# Reading an antibody interface with a Bacillus cytoplasmic protein

The target is a cytoplasmic protein from Bacillus, with the sequence: MNLVNFEVLKNYESPSVYFCEHTMKHSCLIAIPSWNWSFLIDYTIDFKDEKPMLMKALEKYVSYDLVENVADAFYDYVFSKFN

The starting antibody Fv is: VH: QVQLVQSGAEVKKPGASVKVSCKASGYTFTDYIIHWVRQAPGQGLEWMGWILIKFGRANYAQKVQGRVTMTADTSTSTAYMDLRSLRSDDTAVYYCARLKNEEGEHVWGQGTTVTVSS VL: DIVMTQTPLSLSVTPGQPASISCKSSQSLLNYQGISVLYWYLQKPGQPPQLLIYEASNRASGVPDRFSGSGSGTDFTLKISRVEAEDVGIYYCMQKRPYSVTFGQGTKVEIK

A model of the two together, with the target as the first chain:
């Protein structure tokens, strides 16, 4: 489980974001405890199908003009390990 | 020695499809992403997308979204790029590449010329 | 999409003289580790691109030390301290995020 601080969230009180790799399930859980929020990234779902779901899950917590940037930042972290 | 070897040149008519192959050797094929990049004559490089081989998960550039499918056959260590509804402006050299993050280990295929003409 | 803008688009250099190419991105290229995900390529006529610089400032294996990269965030520079005949070709900057890759327009380098 990795704790990461994201610059894109600095105006939302810089919440702790946790990433938990679920190796056996080909997935990574993203959790923001201060928001009571989580999202499960599934490595088998195409980016074009999953990103809208992640953006919709975020839209209650961040402004409309930042939601895609936040989703992209989370994807940047999660997929940086793949070469 | 890491190597990516691509299929030969193709000549197609508008409206047809083309499927370019990219055979990998010298590394564990399923551990890496394969990128596809094209270059029209006299033009710059244009990224088309990638496939995460282990999961069969693809990510496409918006400009080609809906016309391209990237797949892989792990039993032959071969990646494929299938471009449909060809237009004359799809005429290009198509490259596959393994663009490893660490230590700058980037390997490109030799390129596949696809010509789309009436 | 992140737009990558190279200047100049063409450069004519006397052998043995320095050359400098600028690449600017429309967004910061710093990843979560503070690394600029910026790469420089040389494409010689009839060949695939070959990597020169990775992560803004690191020379790839086998690349002569006359090539150097600098910059961070949005502004990047490739320098060739002494241009040689073998350096002729088109130079590209590239940004590589996990979900998106974009190239600059290219800079053609010729010998005068």
């Amino acid at each position: 489980m990795n704790l990461v601080n994201f610059e894109v969230l600095k105006n939302y009180e810089s919440p702790s974001v946790y990433f938990c790799e679920h190796t056996m399930k080909h997935s990574c859980l993203i959790a923001i405890p201060s928001w009571n929020w989580s999202f499960l990234i599934d490595y088998t779902i195409d980016f074009k199908d999953e990103k809208p779901m992640l953006m919709k899950a975020l839209e209650k917590y961040v402004s409309y003009d930042l939601v895609e940037n936040v989703a992209d930042a989370f994807y940047d972290y999660v997929f940086s390990k793949f070469n | 020695q890491v190597q990516l070897v691509q299929s030969g040149a193709e000549v197609k008519k508008p409206g047809a499809s083309v499927k370019v192959s990219c055979k990998a050797s010298g590394y564990t094929f399923t551990d890496y992403i394969i990128h596809w990049v094209r270059q029209a004559p006299g033009q710059g490089l244009e990224w088309m997308g990638w496939i995460l081989i282990k999961f069969g998960r693809a990510n496409y550039a918006q400009k080609v979204q809906g016309r391209v499918t990237m797949t892989a056959d792990t039993s032959t260590s071969t990646a494929y790029m299938d471009l449909r509804s060809l237009r004359s402006d799809d005429t290009a050299v198509y490259y596959c590449a393994r663009l490893k993050n660490e230590e700058g280990e980037h390997v490109w295929g030799q390129g596949t010329t696809v010509t789309v003409s009436s | 999409d992140i737009v990558m803008t190279q200047t100049p688009l063409s450069l004519s250099v006397t052998p043995g003289q320095p050359a400098s190419i600028s690449c600017k991105s429309s967004q910061s290229l710093l990843n979560y580790q503070g690394i600029s995900v910026l790469y420089w390529y040389l494409q010689k006529p009839g060949q695939p691109p070959q990597l020169l610089i990775y992560e803004a400032s690191n020379r790839a294996s086998g690349v002569p030390d006359r090539f150097s990269g600098s910059g961070s965030g949005t502004d990047f520079t490739l320098k060739i301290s002494r241009v040689e005949a073998e350096d002729v070709g088109i130079y590209y900057c590239m940004q590589k995020r996990p979900y998106s890759v974009t190239f600059g327009q290219g800079t053609k380098v010729e010998i005068k």

Every structure and outcome here comes from computation, so better and worse describe predictions rather than measured affinities.

## 1. H:I33A

We number sequentially along each chain, marking binder residues H: (heavy) or L: (light) and leaving target residues unprefixed. In CDR-H1, H:I33 rests against F82. Is the H:I33A variant predicted to bind less well than the starting design?

No, just as well. Alanine gives up the packing, but its backbone forms a hydrogen bond with that of F82, which may compensate. The template, our best design so far, remains the starting antibody.

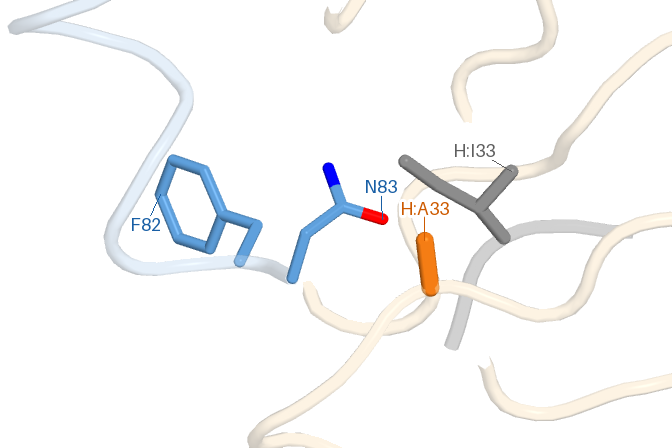
H:I33A beside F82 and N83, with the old side chain gray, the new one orange and target residues blue. In every panel, a dashed line is a polar contact in that particular model; some don't hold up in repeat predictions, and the text doesn't count them.

## 2. H:I33L

Leucine offers F82 the same bulk as isoleucine, differently branched. In which direction does predicted binding move with H:I33L?

Nowhere; it stays flat. Leucine both lies against F82 and makes the backbone hydrogen bond, yet gains nothing over alanine. In this template, side-chain size here seems to matter little. Isoleucine stays.

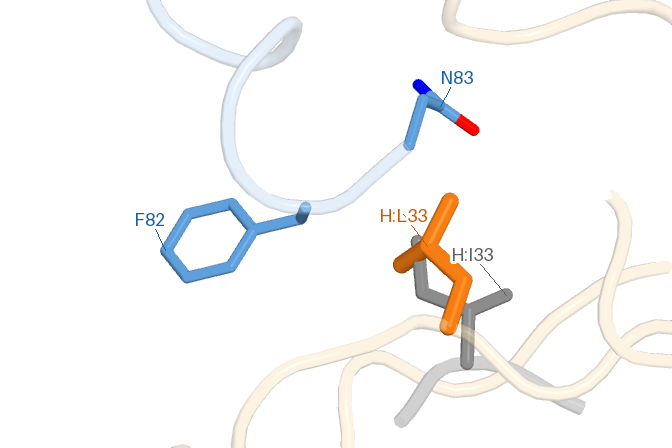
H:I33L with target residues F82 and N83.

## 3. H:Y32S

Next door in CDR-H1, H:Y32 leans on N83, the last residue of the target sequence. True or false: H:Y32S would boost predicted affinity.

False; it stays level. Serine only grazes F82, while H:R57 reaches T44 and the backbone of H:Y60 hydrogen-bonds to K48. These additions may offset the missing ring. The template is unchanged.

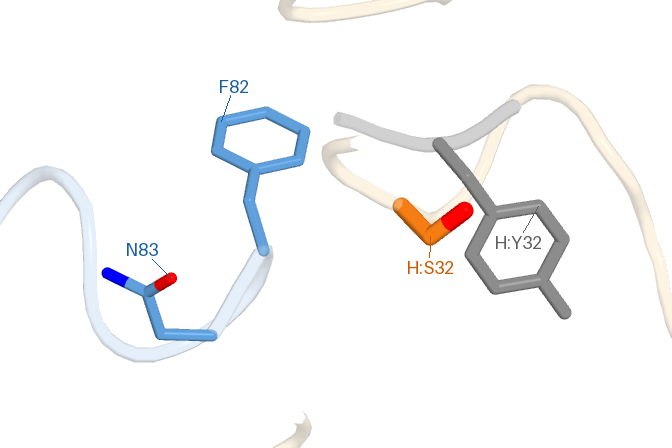
H:Y32S near target residues F82 and N83.

## 4. H:R57M

In CDR-H2, H:R57 lies along I45 and D46 and hydrogen-bonds to the backbone of I45. Does H:R57M render the modelled binder less effective?

No, more effective. Methionine settles among Y43, F47 and F79, and the H:Y60 backbone bonds to K48. An uncharged side chain probably suits this aromatic patch better than arginine, whose charge is costly to shield from water. The mutation enters the template.

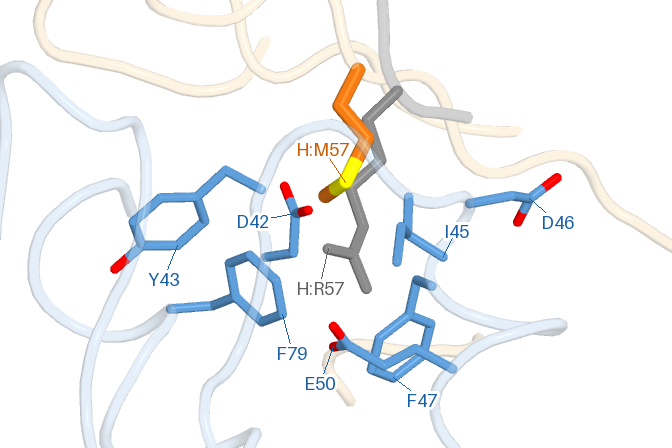
H:R57M with target residues including Y43, I45, D46, F47 and F79.

## 5. H:W50L

Also in CDR-H2, H:W50 makes only glancing contact with F79. Should we expect the H:W50L variant to bind less well than the template?

No, it is predicted to do just as well. Leucine finds no lasting partner. The H:I33 backbone bond moves from F82 to N83, H:H35 loses its bond to N83, and H:M57 leaves Y43. New CDR-H1 packing on N83 may balance the losses. The template keeps tryptophan.

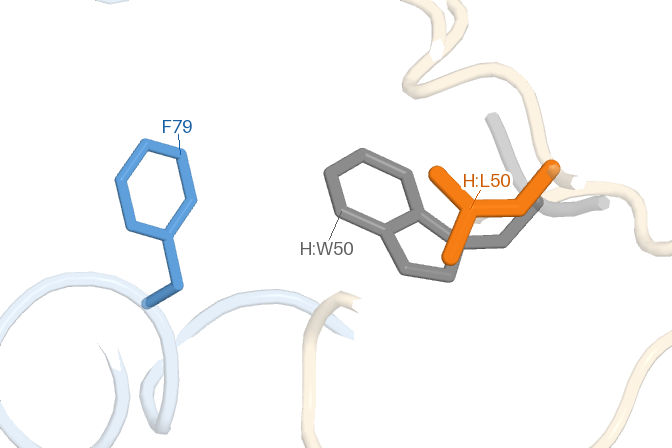
H:W50L and target residue F79.

## 6. H:F55L

The ring of H:F55, in the same loop, touches the target's H26, Y43 and F82. Which way does computed binding go with H:F55L?

Downward. Leucine retains only H26. CDR-H1 rearranges its contacts as in step 5, and H:K100 lets go of N83. Since that CDR-H1 rearrangement is tolerated in step 5, the likelier cause is that leucine cannot span the target's aromatic side chains as a broad, flat ring can. Phenylalanine stays.

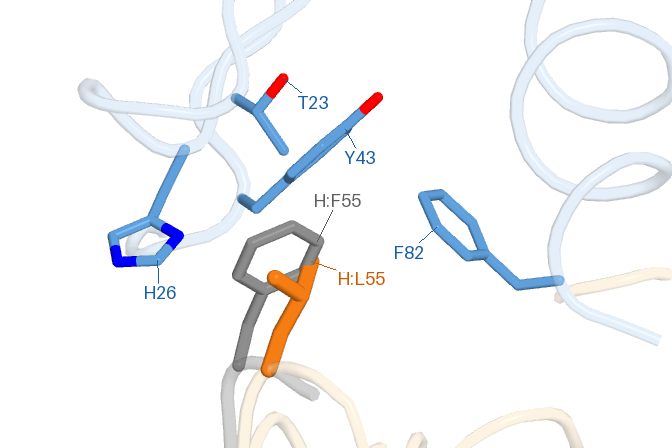
H:F55L with target residues T23, H26, Y43 and F82.

## 7. H:L99R and L:Y99R

H:L99 in CDR-H3 just brushes N83, while L:Y99 in CDR-L3 sits against F47 and D72 and hydrogen-bonds to the latter. True or false: H:L99R together with L:Y99R would raise affinity.

False; predicted affinity falls sharply. The complex cannot be modelled reliably, so no contacts explain the loss. Long, charged side chains may be hard to accommodate here, even with D72 nearby, but we cannot blame either mutation alone. Neither is kept.

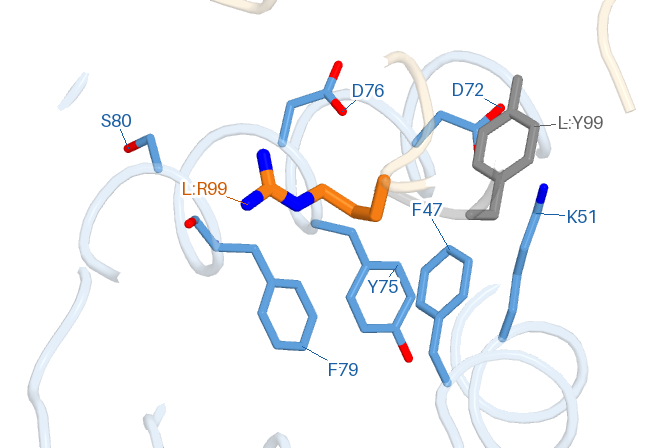
L:Y99R with target residues including F47, K51, D72 and D76.

## 8. H:M57N

H:M57 nestles among Y43, F47 and F79. Does H:M57N, which puts a shorter, polar residue in CDR-H2, make the binder less effective?

No; it is predicted to be equally effective. Asparagine stays against Y43 and hydrogen-bonds to its backbone, perhaps making up for the lost phenylalanine contacts. This refines step 4: shedding arginine's charge or length may matter more than adding a hydrophobic group. Methionine remains in the template.

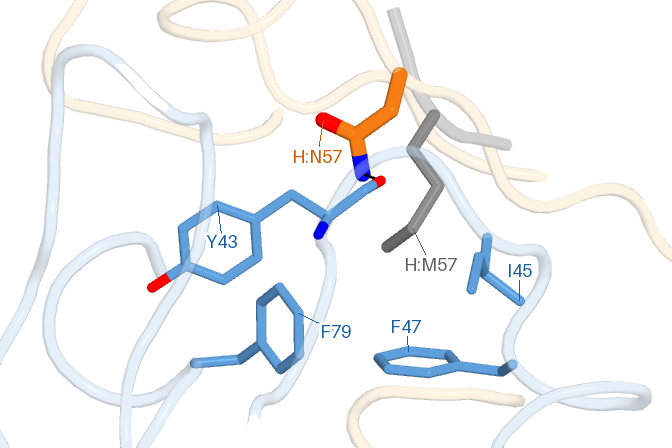
H:M57N among target residues Y43, I45, F47 and F79.

## 9. H:K54I and L:Y99S

H:K54 in CDR-H2 hardly reaches T23 and F82, whereas L:Y99 engages F47 and D72. Does a variant with both H:K54I and L:Y99S bind less well than the template?

No, it is predicted to bind better. Isoleucine merely skims F82. Serine preserves the F47 contact and the D72 hydrogen bond and adds a bond to K51, while H:W50 now meets F47. A small hydroxyl residue plausibly fits well beside these opposite charges, although this step cannot divide the credit. Both mutations go forward.

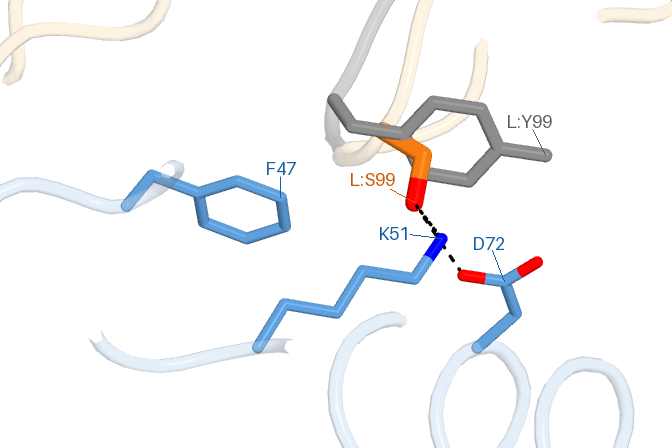
L:Y99S with target residues F47, K51 and D72.

## 10. H:N101L

In CDR-H3, H:N101 sits against N83. H:N101L exchanges its amide for a hydrocarbon of similar shape. Where does predicted binding move?

Steeply downward. Leucine makes no stable contact with the target. CDR-H1 shifts toward N83, H:I33 loses its hold on F82, and H:W50 parts from F47. The polar end of the target probably needs a polar partner here, which may also help position the other loops. Asparagine stays.

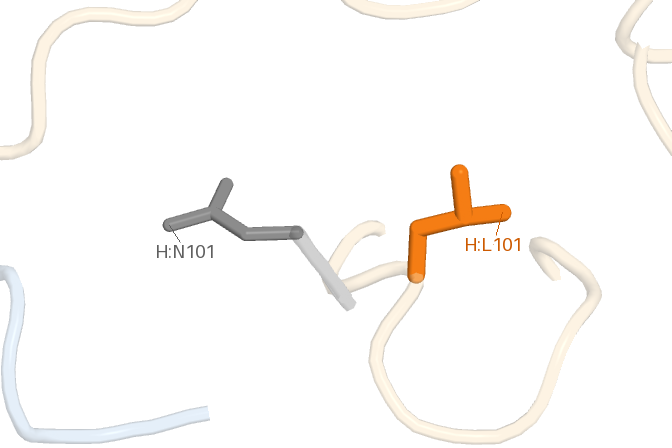
H:N101L, with the old binder laid onto the new pose and no target residue close enough to draw.

## 11. L:K96N

From CDR-L3, L:K96 hydrogen-bonds to N83. True or false: L:K96N would strengthen predicted binding.

True, it goes up. Asparagine keeps the bond to N83, and the new contacts appear in CDR-H2: H:L52 meets Y43, H:M57 reaches E50, and the H:A58 backbone bonds to D46. The local contact does not explain the gain, but a shorter, neutral side chain may let the antibody seat more closely. This variant becomes the template.

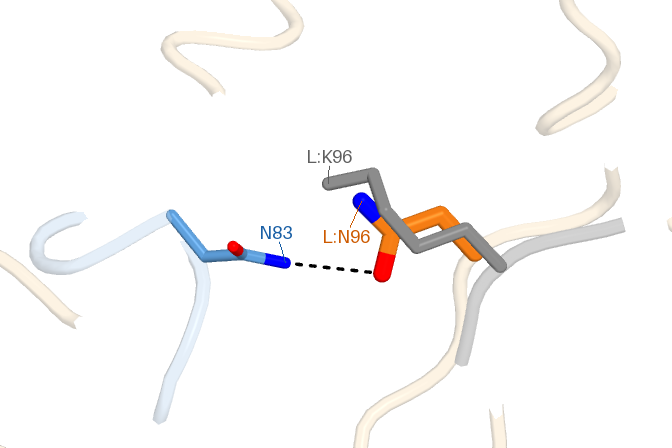
L:K96N beside target residue N83.

## 12. H:Y32L

In the current template, H:Y32 of CDR-H1 rests on F82. Does H:Y32L leave the binder less effective?

Yes, the predicted binding is weaker. Leucine scarcely reaches F82. H:L52 loses F79 and H:M57 loses E50, although H:I33 gains F79 and H:M57 gains a backbone bond to Y43. Why is serine tolerated in step 3? There the tyrosine lies against N83, so its ring may have become valuable only on meeting the aromatic F82. Tyrosine is retained.

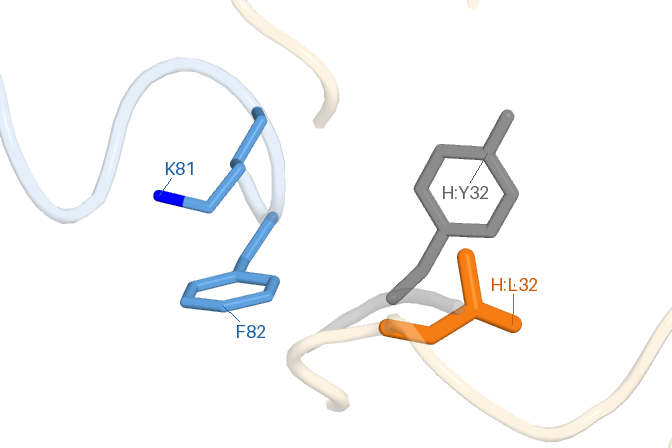
H:Y32L near target residues K81 and F82.

## 13. H:M57R and L:N96K

H:M57 now contacts Y43, D46, F47, E50 and F79, and L:N96 bonds to N83. H:M57R and L:N96K restore the starting residues. Is this variant expected to bind less well than the template?

Yes, far less well. Arginine abandons the aromatic patch for T44. Lysine still bonds to N83, but H:I33 no longer packs there, H:H35 loses its bond, and H:L52 leaves Y43. The result agrees with steps 4 and 11, without showing each reversal's share. The template stands.

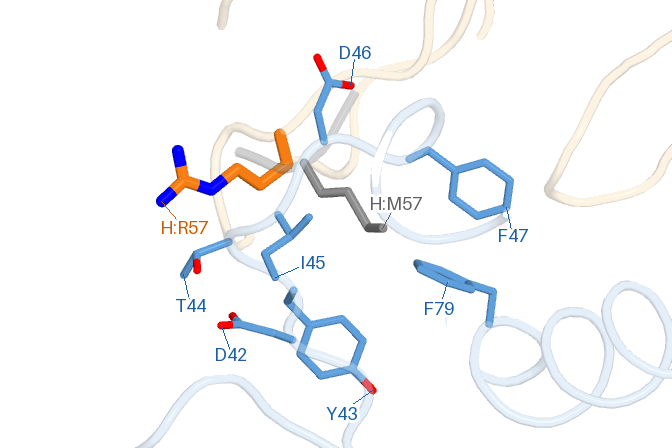
H:M57R with target residues including Y43, T44, D46, F47 and F79.

## 14. H:I33A

H:I33 now presses against both F82 and N83, with a backbone hydrogen bond to F82. In which direction does H:I33A move computed binding in this template?

Downward. The backbone bond survives, but the packing at this position disappears and H:M57 loses E50, even as H:F55 picks up F82. Unlike in step 1, the template already has the backbone bond, so alanine probably has less to offer in exchange. A mutation's effect depends on its surroundings, and here isoleucine stays.

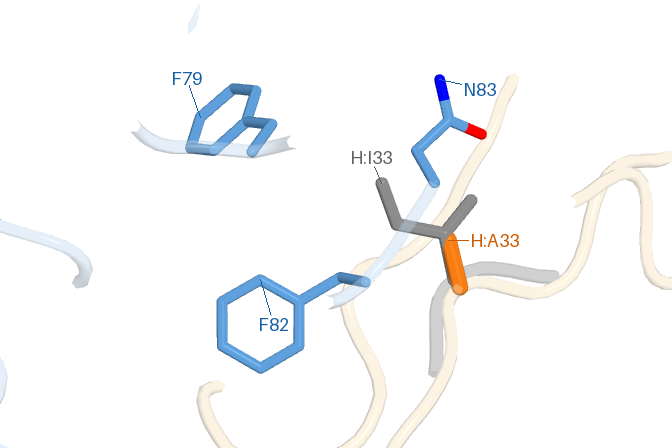
H:I33A with target residues F79, F82 and N83.

## 15. L:S99Y

L:S99 in CDR-L3 touches F47 and hydrogen-bonds to K51 and D72. True or false: L:S99Y would increase affinity.

False; predicted affinity goes down. Tyrosine spreads over F47, K51, D72 and Y75 but makes neither hydrogen bond. H:A58 loses its backbone bonds to D46 and F47, while H:N59 and H:Y60 bond to K48. Well-placed hydrogen bonds appear to outweigh broader packing. This single reversal supports a role for serine in step 9, leaving that of H:K54I unknown. Serine is kept.

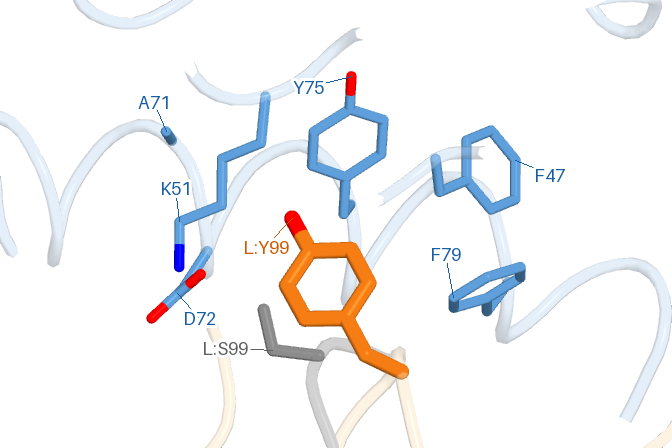
L:S99Y with target residues including F47, K51, D72 and Y75.

## What does this target want from a binder?

The best design is that of step 11, carrying H:K54I, H:R57M, L:K96N and L:Y99S. Its interface is modelled with confidence, and it is predicted to bind far better than the starting antibody.

Its sequence is: VH: QVQLVQSGAEVKKPGASVKVSCKASGYTFTDYIIHWVRQAPGQGLEWMGWILIIFGMANYAQKVQGRVTMTADTSTSTAYMDLRSLRSDDTAVYYCARLKNEEGEHVWGQGTTVTVSS VL: DIVMTQTPLSLSVTPGQPASISCKSSQSLLNYQGISVLYWYLQKPGQPPQLLIYEASNRASGVPDRFSGSGSGTDFTLKISRVEAEDVGIYYCMQNRPSSVTFGQGTKVEIK

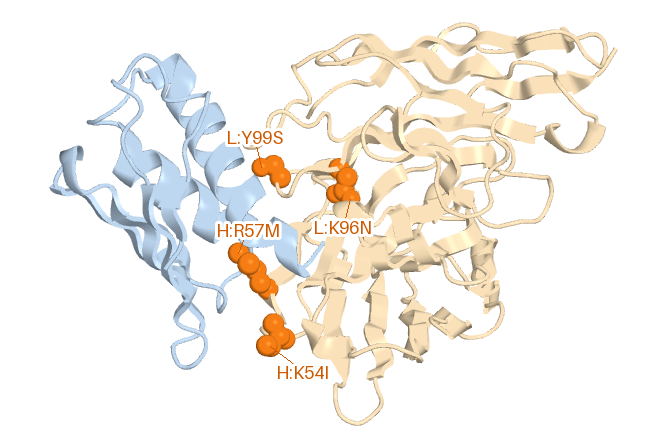
The final complex, with the target pale blue, the binder pale orange and side chains that differ from the start as orange spheres.

The predictions favor covering the target's aromatic surface, formed by Y43, F47, F79 and F82, with uncharged residues. CDR-H2 does much of this, preferring a ring at H:F55 and methionine over arginine at H:M57, where asparagine does equally well in an earlier template. In the improved interface, the ring of H:Y32 and the bulk of H:I33 also count against F82.

At the polar sites, they favor compact, neutral hydrogen-bonding residues: H:N101 and L:N96 at N83, and L:S99 at K51 and D72. The salt bridge from L:R97 to D76 is present in both the starting and final designs, though no step tests it.

They disfavor leucine in place of H:F55, H:Y32 or especially H:N101, alanine at H:I33 in the final interface, and a bulky replacement for L:S99. They also weigh against restoring positive charge at H:M57 or L:N96, and against placing arginine at position 99 of both antibody chains.